The target was a DUF309 domain-containing protein from Chloroflexineae.

Target sequence: MGSSDHQCSEAADALVCGIHLFNQGEFWHAHEQWEICWRAAQGMDADFYQALIQSAAALVKWRQGNLRGLRLNWAKAQRRLSRLPSFYRGIDLARLQTAMTALVNDPELASAPVLDLPPAQ

Starting minibinder sequence: QEELTPEQFAEEDREYFIGRRLFMRAYRQAKAEGNEAGMQLVDYYFGDYEGLKENPEAFAIIENLAAAVPISEADYEPMQ

Backbone model:
């Protein structure tokens, strides 16, 4: 298998596994990894993982050409992002919001947003 | 820009949980059967439970797929 849709098996780093999958365009599998994180999360962490999950869901819909689904899921993600700092858990959330907003405004763009990896630790 | 009330946020979370459980179970069953059409149907409605509720035929198909998967701890949301 050239391109992998395998989930990372390392439970301690499901956030990072999800980021790798997201950056590979494996949005469905990225959201599965982030749901592992979300189930243990409270407060701002819960909002953070929910926002990532819903961003991935929006991109699933975008890949299908389903613009209604793209807009509905992104709107949900934006409401969660509005409760968070622009930089959280090593992730530049402002950059994500900018990239997703641009994509929603012009869905014919060729490239998906990319997430930076957080620093080790 | 529009601020949601706490009640509206709770309803969004509830709908997310309901939809997530349904889609995850249906997808697992469709994949286990090699049911490409079922997998595509789940992919189409993933993240759009409201849209699914407006399509009774699709909803019935997805519910039937989900019903074939045993309930597990991973399928329950710890909402309460």
């Amino acid at each position: 298998m050239g391109s992998s849709d395998h989930q990372c098996s390392e439970a301690a780093d499901a956030l990072v596994c999800g980021i790798h999958l997201f950056n590979q365009g494996e949005f469905w599998h990225a959201h599965e990894q982030w749901e592992i994180c979300w189930r243990a999360a409270q407060g701002m962490d819960a909002d953070f993982y929910q926002a990532l999950i819903q961003s991935a869901a929006a991109l699933v819909k975008w890949r299908q050409g389903n613009l209604r689904g793209l807009r509905l899921n992104w709107a949900k993600a934006q409401r969660r992002l509005s409760r968070l700092p622009s930089f959280y858990r090593g992730i530049d959330l402002a950059r994500l919001q900018t990239a997703m907003t641009a994509l929603v405004n012009d869905p014919e763009l060729a490239s998906a947003p990319v997430l930076d990896l957080p620093p080790a630790q | 820009q529009e601020e949601l009330t706490p009640e509206q946020f709770a309803e969004e979370d509830r709908e997310y949980f309901i939809g997530r459980r349904l889609f995850m179970r249906a997808y697992r069953q469709a994949k286990a059967e090699g049911n490409e059409a079922g997998m595509q149907l789940v992919d189409y409605y993933f993240g759009d439970y409201e849209g699914l509720k407006e399509n009774p035929e699709a909803f019935a198909i997805i519910e039937n797929l989900a019903a074939a998967v045993p309930i597990s701890e991973a399928d329950y949301e710890p909402m309460q």

All structures and outcomes here were computed, not measured in an assay.

The first variant combined Y27W and G47T and was predicted to underperform the parent sequence. Binder Tyr27, in helix 1, had rested against target Trp28, while the loop backbone at Gly47 had hydrogen-bonded to target Asn73. The variant could not be placed reliably on the target, so neither replacement could be singled out, and both were dropped.

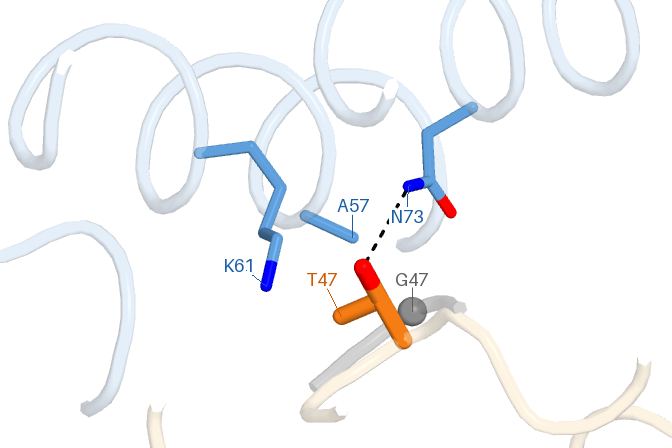
G47T near target Ala57, Lys61 and Asn73, with the old residue gray, the new one orange and target residues blue. Only one of the repeated predictions is pictured each time, with dashes for its possible hydrogen bonds; the text goes by what most predictions agree on, which may be fewer bonds.

E12Y with D43S was evaluated for its effect on binding, and the prediction was strongly unfavorable. Binder Glu12, in helix 1, had formed a salt bridge with target Arg79, and the helix 2 backbone at Asp43 had bonded to target Lys61 and Gln64. No dependable complex emerged, though the loss of an acid beside an arginine was a plausible cost.

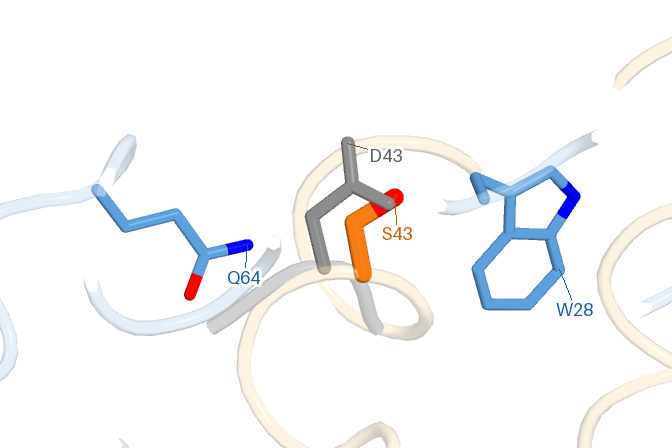
D43S with target Trp28 and Gln64.

If L4V and Y45I were adopted, the target was expected to be held far more weakly. Binder loop residue Leu4 had leaned on target Arg79, whereas Tyr45 in helix 2 had only grazed target Lys61. The variant's binding position was uncertain, and these modest contacts did not explain so large a drop.

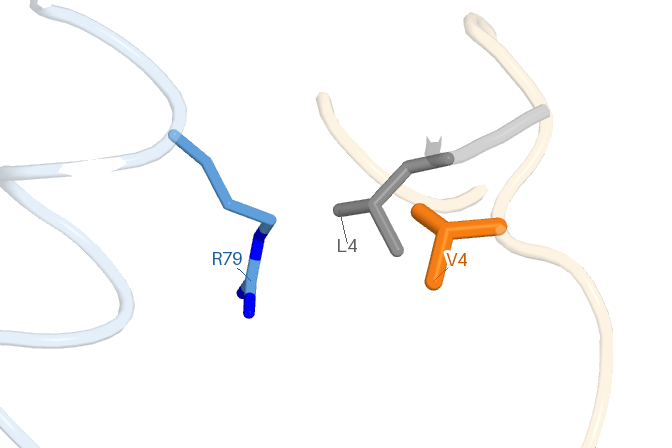
L4V beside target Arg79.

The L4Y, G47F form of the binder was predicted to grip the target far more tightly, and it became the parent sequence. Binder Tyr4 lay against target Arg79, as leucine had. Phe47 kept glycine's backbone hydrogen bond to target Asn73 and set its ring among target Trp28, His31, Ala57, Val60 and Lys61. The binder shifted, its Phe46 ceding target His31, Ala57 and Val60 to the new ring and its Asp13 gaining a hydrogen bond to target Gln50. Better filling of this largely nonpolar patch probably helped, although the two replacements were not tested apart.

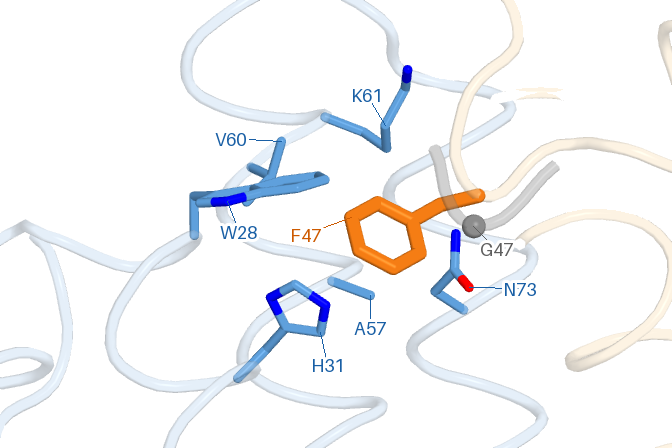
G47F among target Trp28, His31, Ala57, Val60, Lys61 and Asn73.

Assessed with D43L and Y44E in helix 2, the binder was predicted to perform like the parent sequence, which was kept. Leu43 retained a backbone hydrogen bond to target Gln64 but not Lys61, and Glu44 retained one to target Lys61 but not Asn66. Both positions had bonded through the main chain, which may explain why such different side chains were tolerated.

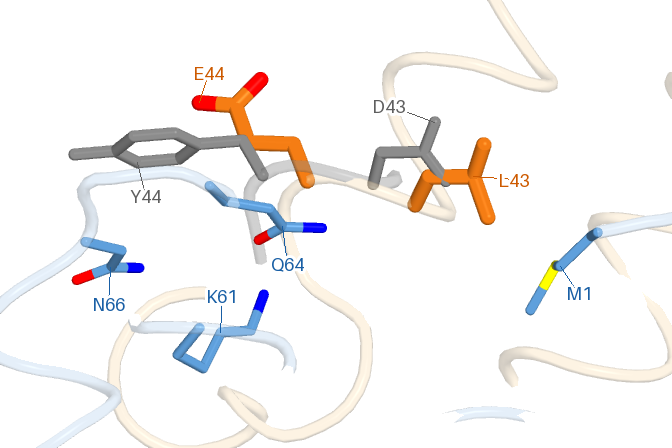
D43L and Y44E with target Lys61, Gln64 and Asn66.

Y45R with E50W was evaluated, and the computed effect on binding was strongly unfavorable. Binder Glu50, in helix 3, had touched target Leu72 and paired with target Lys76, while Tyr45 had just reached target Lys61. The variant gave no trustworthy placement. Removing an acid and adding a base near these lysines may have spoiled the charge match.

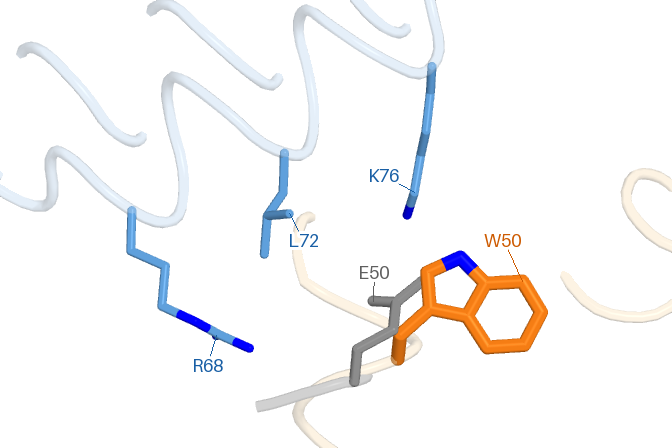
E50W with target Arg68, Leu72 and Lys76.

Were F47I and P78K adopted, the predicted hold on the target would be far weaker. Binder Ile47 reached only target Ala57, losing the ring's other partners and the backbone bond to target Asn73. In a loop near the binder's C-terminus, Lys78 met target Trp38, where proline had skimmed target Arg39. The binder shifted, and its Glu50 lost the salt bridge to target Lys76. A shorter, branched side chain seemed unable to span the patch that phenylalanine covered.

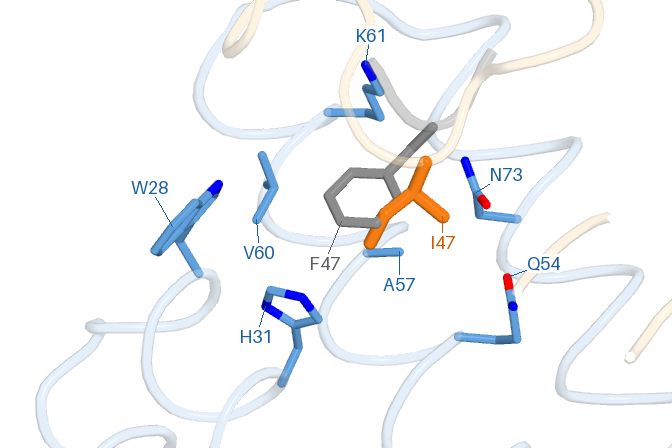
F47I among target Trp28, His31, Ala57, Val60, Lys61 and Asn73.

The F47M, P78L form was modelled as gripping the target far less tightly. Binder Met47 kept target His31, Ala57 and Lys61 and the backbone bond to Asn73, but missed Trp28 and Val60. Binder Leu78 had no lasting partner, and the binder again moved. Flexible methionine appeared a poor substitute for a broad, flat ring, with the caveat that both replacements of Phe47 came with the loss of Pro78.

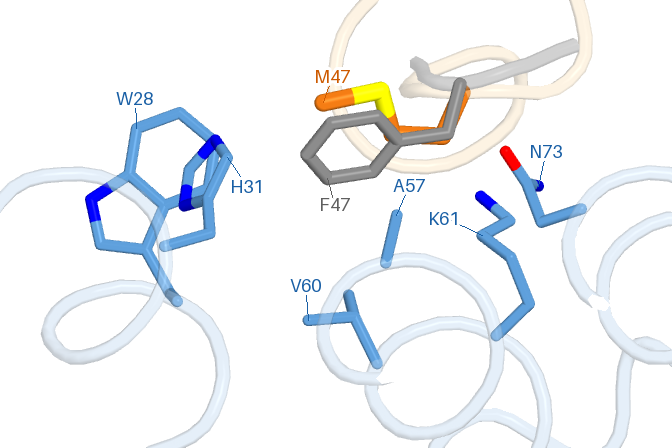
F47M among target Trp28, His31, Ala57, Val60, Lys61 and Asn73.

Y4K and E54D were assessed together, and the binder was predicted to underperform the parent sequence. Lys4 left target Arg79 and hydrogen-bonded to the backbone of target Ala41, while Asp54 in helix 3 lost a marginal contact with target Arg68. In the shifted complex, binder Phe9 came away from target Arg79, Arg80 and Arg83. Repulsion between the new lysine and these arginines may have encouraged the move.

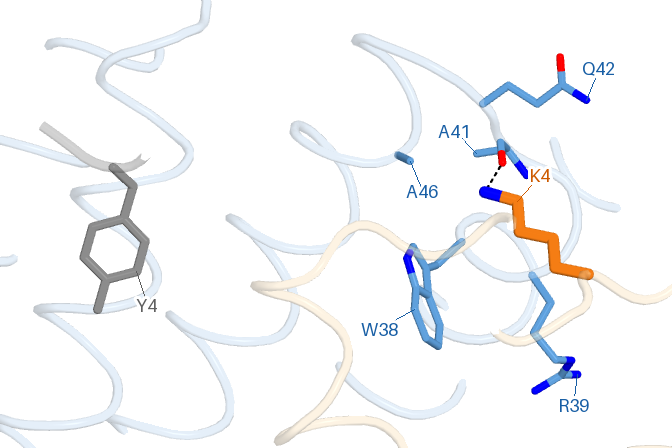
Y4K near target Trp38, Arg39 and Ala41, with the old binder laid onto the new pose.

F9K with P78K was evaluated, and the predicted effect on binding was neutral, leaving the parent sequence in place. In binder helix 1, Phe9 had lain against target Arg79, Arg80 and Arg83, whereas Lys9 formed a salt bridge with target Asp47. Binder Lys78 made no stable contact. The new ion pair, along with added contacts from binder Tyr4 to target Arg83 and from binder Tyr16 to target Trp38 and Gln50, may have offset the missing ring.

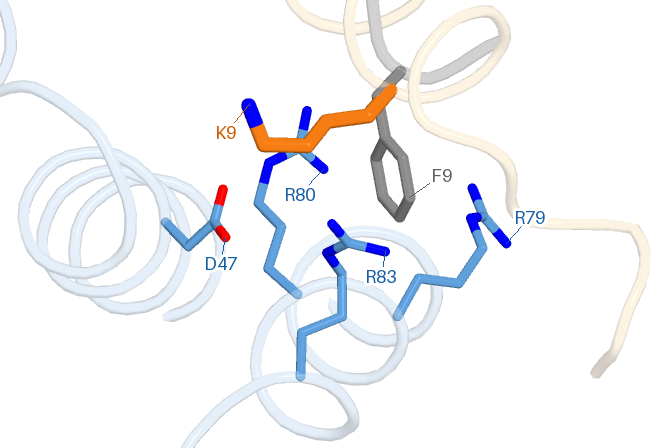
F9K with target Asp47, Arg79, Arg80 and Arg83.

With Y4A and G51K adopted, the target would be held far more weakly, according to the prediction. Binder Ala4 still touched target Arg79, and Lys51 in helix 3 only brushed target Arg68, as glycine had. Binder Glu12 lost contact with target Lys76. These small changes did not account for the large decline, though less buried surface at position 4 or added positive charge near Arg68 could have contributed.

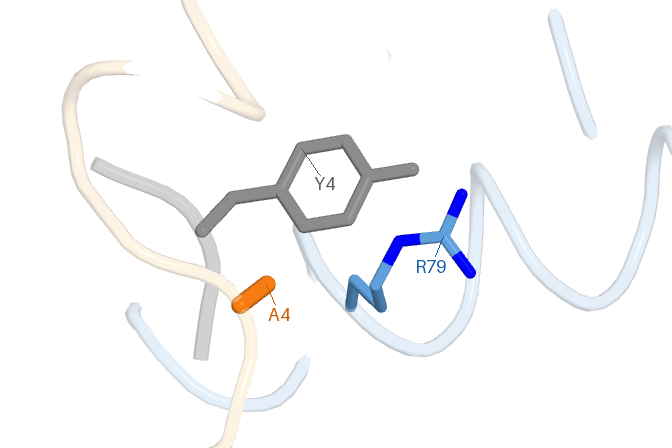
Y4A beside target Arg79.

The F9D, E54Y form was predicted to grip the target less tightly. Binder Asp9 made salt bridges with target Arg80 and Arg83 but sat close to the like charge of target Asp47. Binder Tyr54 found no regular partner. The new ion pairs may not have repaid that repulsion and the loss of a ring lying across the arginines.

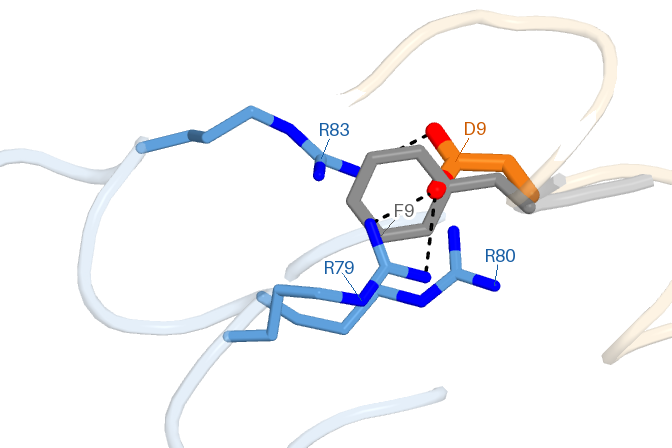
F9D with target Arg79, Arg80 and Arg83.

Assessed with Y16K and F46W, the binder was expected to underperform the parent sequence by a wide margin. Tyr16, in helix 1, had hydrogen-bonded to target Glu35 and nestled against both it and Ile53. Binder loop residue Phe46 had contacted target Trp28 and bonded through its backbone to target Lys61. Without a reliable model of the complex, the loss of one ring could not be separated from the enlargement of the other.

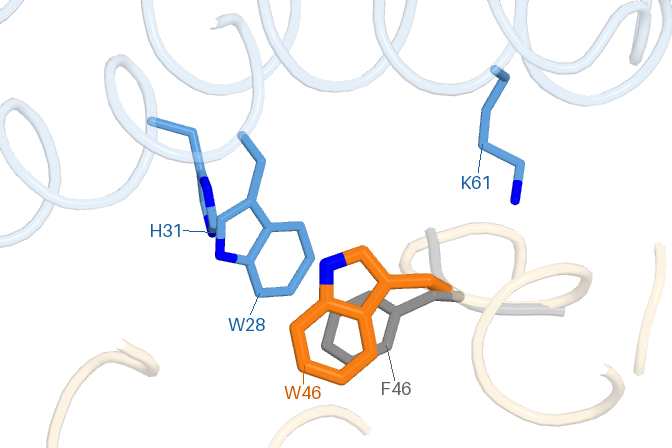
F46W near target Trp28, His31 and Lys61, with the variant laid onto the earlier design's pose.

D13H with R20H, both in helix 1, was evaluated, and the binding prediction was strongly unfavorable. Binder Asp13 had paired with target Arg80 and hydrogen-bonded to target Gln50, and binder Arg20 had paired with target Glu35. The variant's placement remained unresolved. Histidine is mostly uncharged at neutral pH and probably could not sustain either salt bridge.

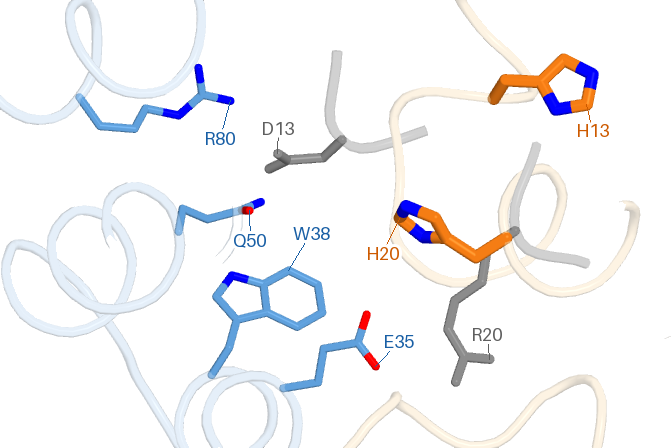
D13H and R20H near target Glu35, Trp38, Gln50 and Arg80, with the variant laid onto the earlier design's pose.

If E12A and E77W were adopted, the target was expected to be held more weakly. Binder Glu12 had touched target Lys76 and formed salt bridges with Arg79 and Arg80, all of which alanine gave up. Binder loop residue Trp77 settled against target Trp38 and Arg39, where glutamate had hardly reached Arg39. The added aromatic contact apparently did not make up for the lost charge pairing.

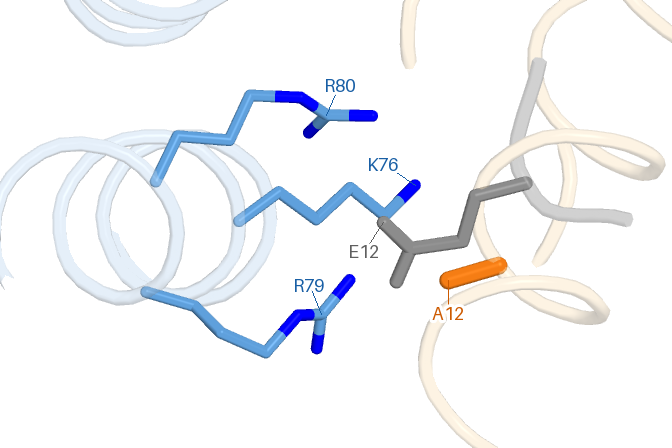
E12A with target Lys76, Arg79 and Arg80.

The F17L, Y76F form was predicted to grip the target more tightly and became the parent sequence. Neither Phe17 in binder helix 1 nor Tyr76 in the C-terminal loop had made a persistent contact. Now Leu17 lay against target Trp38 and Phe76 against target Arg39. Binder Tyr16 also reached Trp38, and new hydrogen bonds joined binder Arg20 to target His31 and the binder's Phe9 backbone to target Arg80. Leucine may have fitted better beside the indole, and an aromatic ring can suit arginine's flat charged group, but neither replacement could be credited alone.

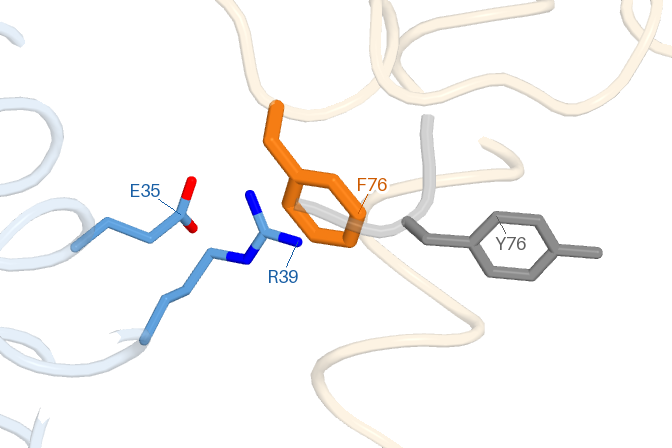
Y76F near target Glu35 and Arg39, with the old binder laid onto the new pose.

F9E and I61K were assessed, and the binder was predicted to fall far short of the parent sequence. Glu9 formed salt bridges with target Arg79, Arg80 and Arg83 in place of phenylalanine's close packing and backbone hydrogen bond. Binder position 61, in helix 4, had no regular target contact before or after. As with aspartate, an acid at position 9 seemed a poor trade for the ring, though Lys61 might also have disturbed the binder's own fold.

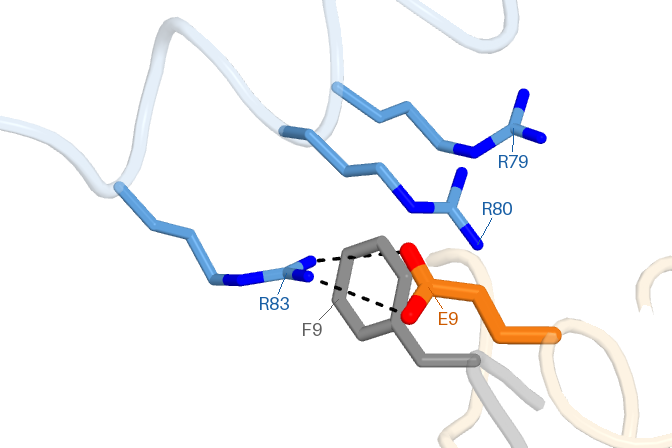
F9E with target Arg79, Arg80 and Arg83.

E12Y with L17Y was evaluated, and the computed effect on binding was strongly unfavorable. Binder Glu12 had engaged target Gln54, Lys76, Arg79 and Arg80, and Leu17 had rested on target Trp38, yet neither tyrosine held on to a partner. The binder shifted, and its Phe9 lost target Arg83 and the backbone bond to Arg80. The result was consistent with a preference for an acid at position 12 and a smaller nonpolar side chain at 17.

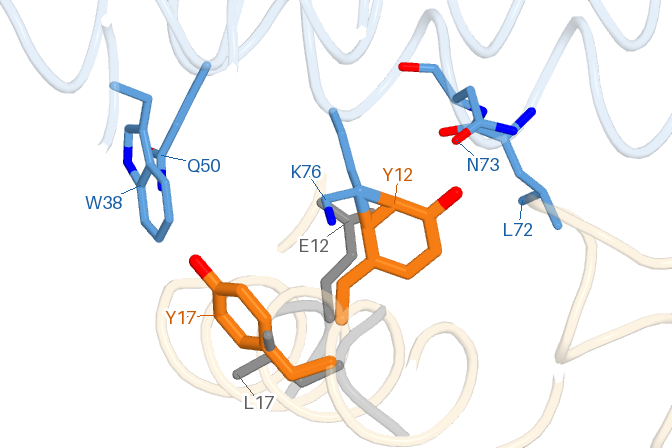
E12Y and L17Y near target Trp38, Gln50 and Lys76, with the old binder laid onto the new pose.

The best design carried L4Y, F17L, G47F and Y76F. It was predicted to bind far better than the starting sequence, and its interface was modelled with confidence.

Final sequence: QEEYTPEQFAEEDREYLIGRRLFMRAYRQAKAEGNEAGMQLVDYYFFDYEGLKENPEAFAIIENLAAAVPISEADFEPMQ

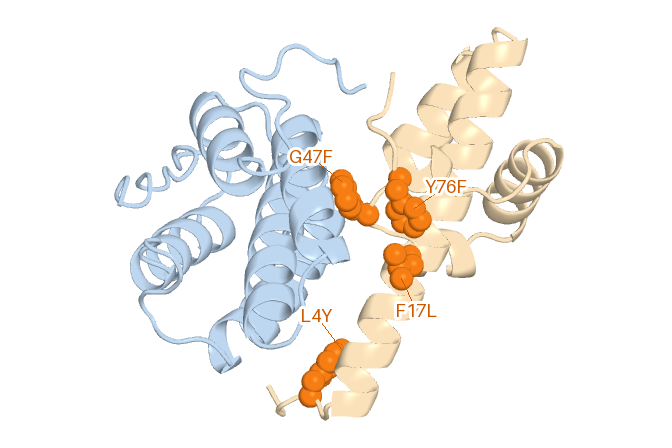
The whole final complex, with the target pale blue, the binder pale orange and side chains that differ from the start as orange spheres.

Taken together, the predictions favored phenylalanine at binder position 47, covering target Trp28, His31, Ala57, Val60 and Lys61, with Phe46 alongside. At the target's basic patch around Lys76, Arg79, Arg80 and Arg83, they favored a mixture of binder rings (Tyr4 and Phe9) and acids (Glu12, Asp13 and Glu50). Binder Tyr16 and Arg20 supplied a hydrogen bond and a salt bridge to target Glu35, while nonpolar Leu17 and Phe76 met target Trp38 and Arg39. Binder positions 43 and 44 worked mainly through the backbone and tolerated the replacements tried.

Because replacements came in pairs, each single-position preference remained an inference. The predictions argued against nonaromatic residues at binder position 47, small or basic ones at 4, tyrosine at 17, and removal of the charges at 12, 13, 20 and 50. They also disfavored acids at 9, where lysine was tolerated, even though those acids added salt bridges to the target's arginines.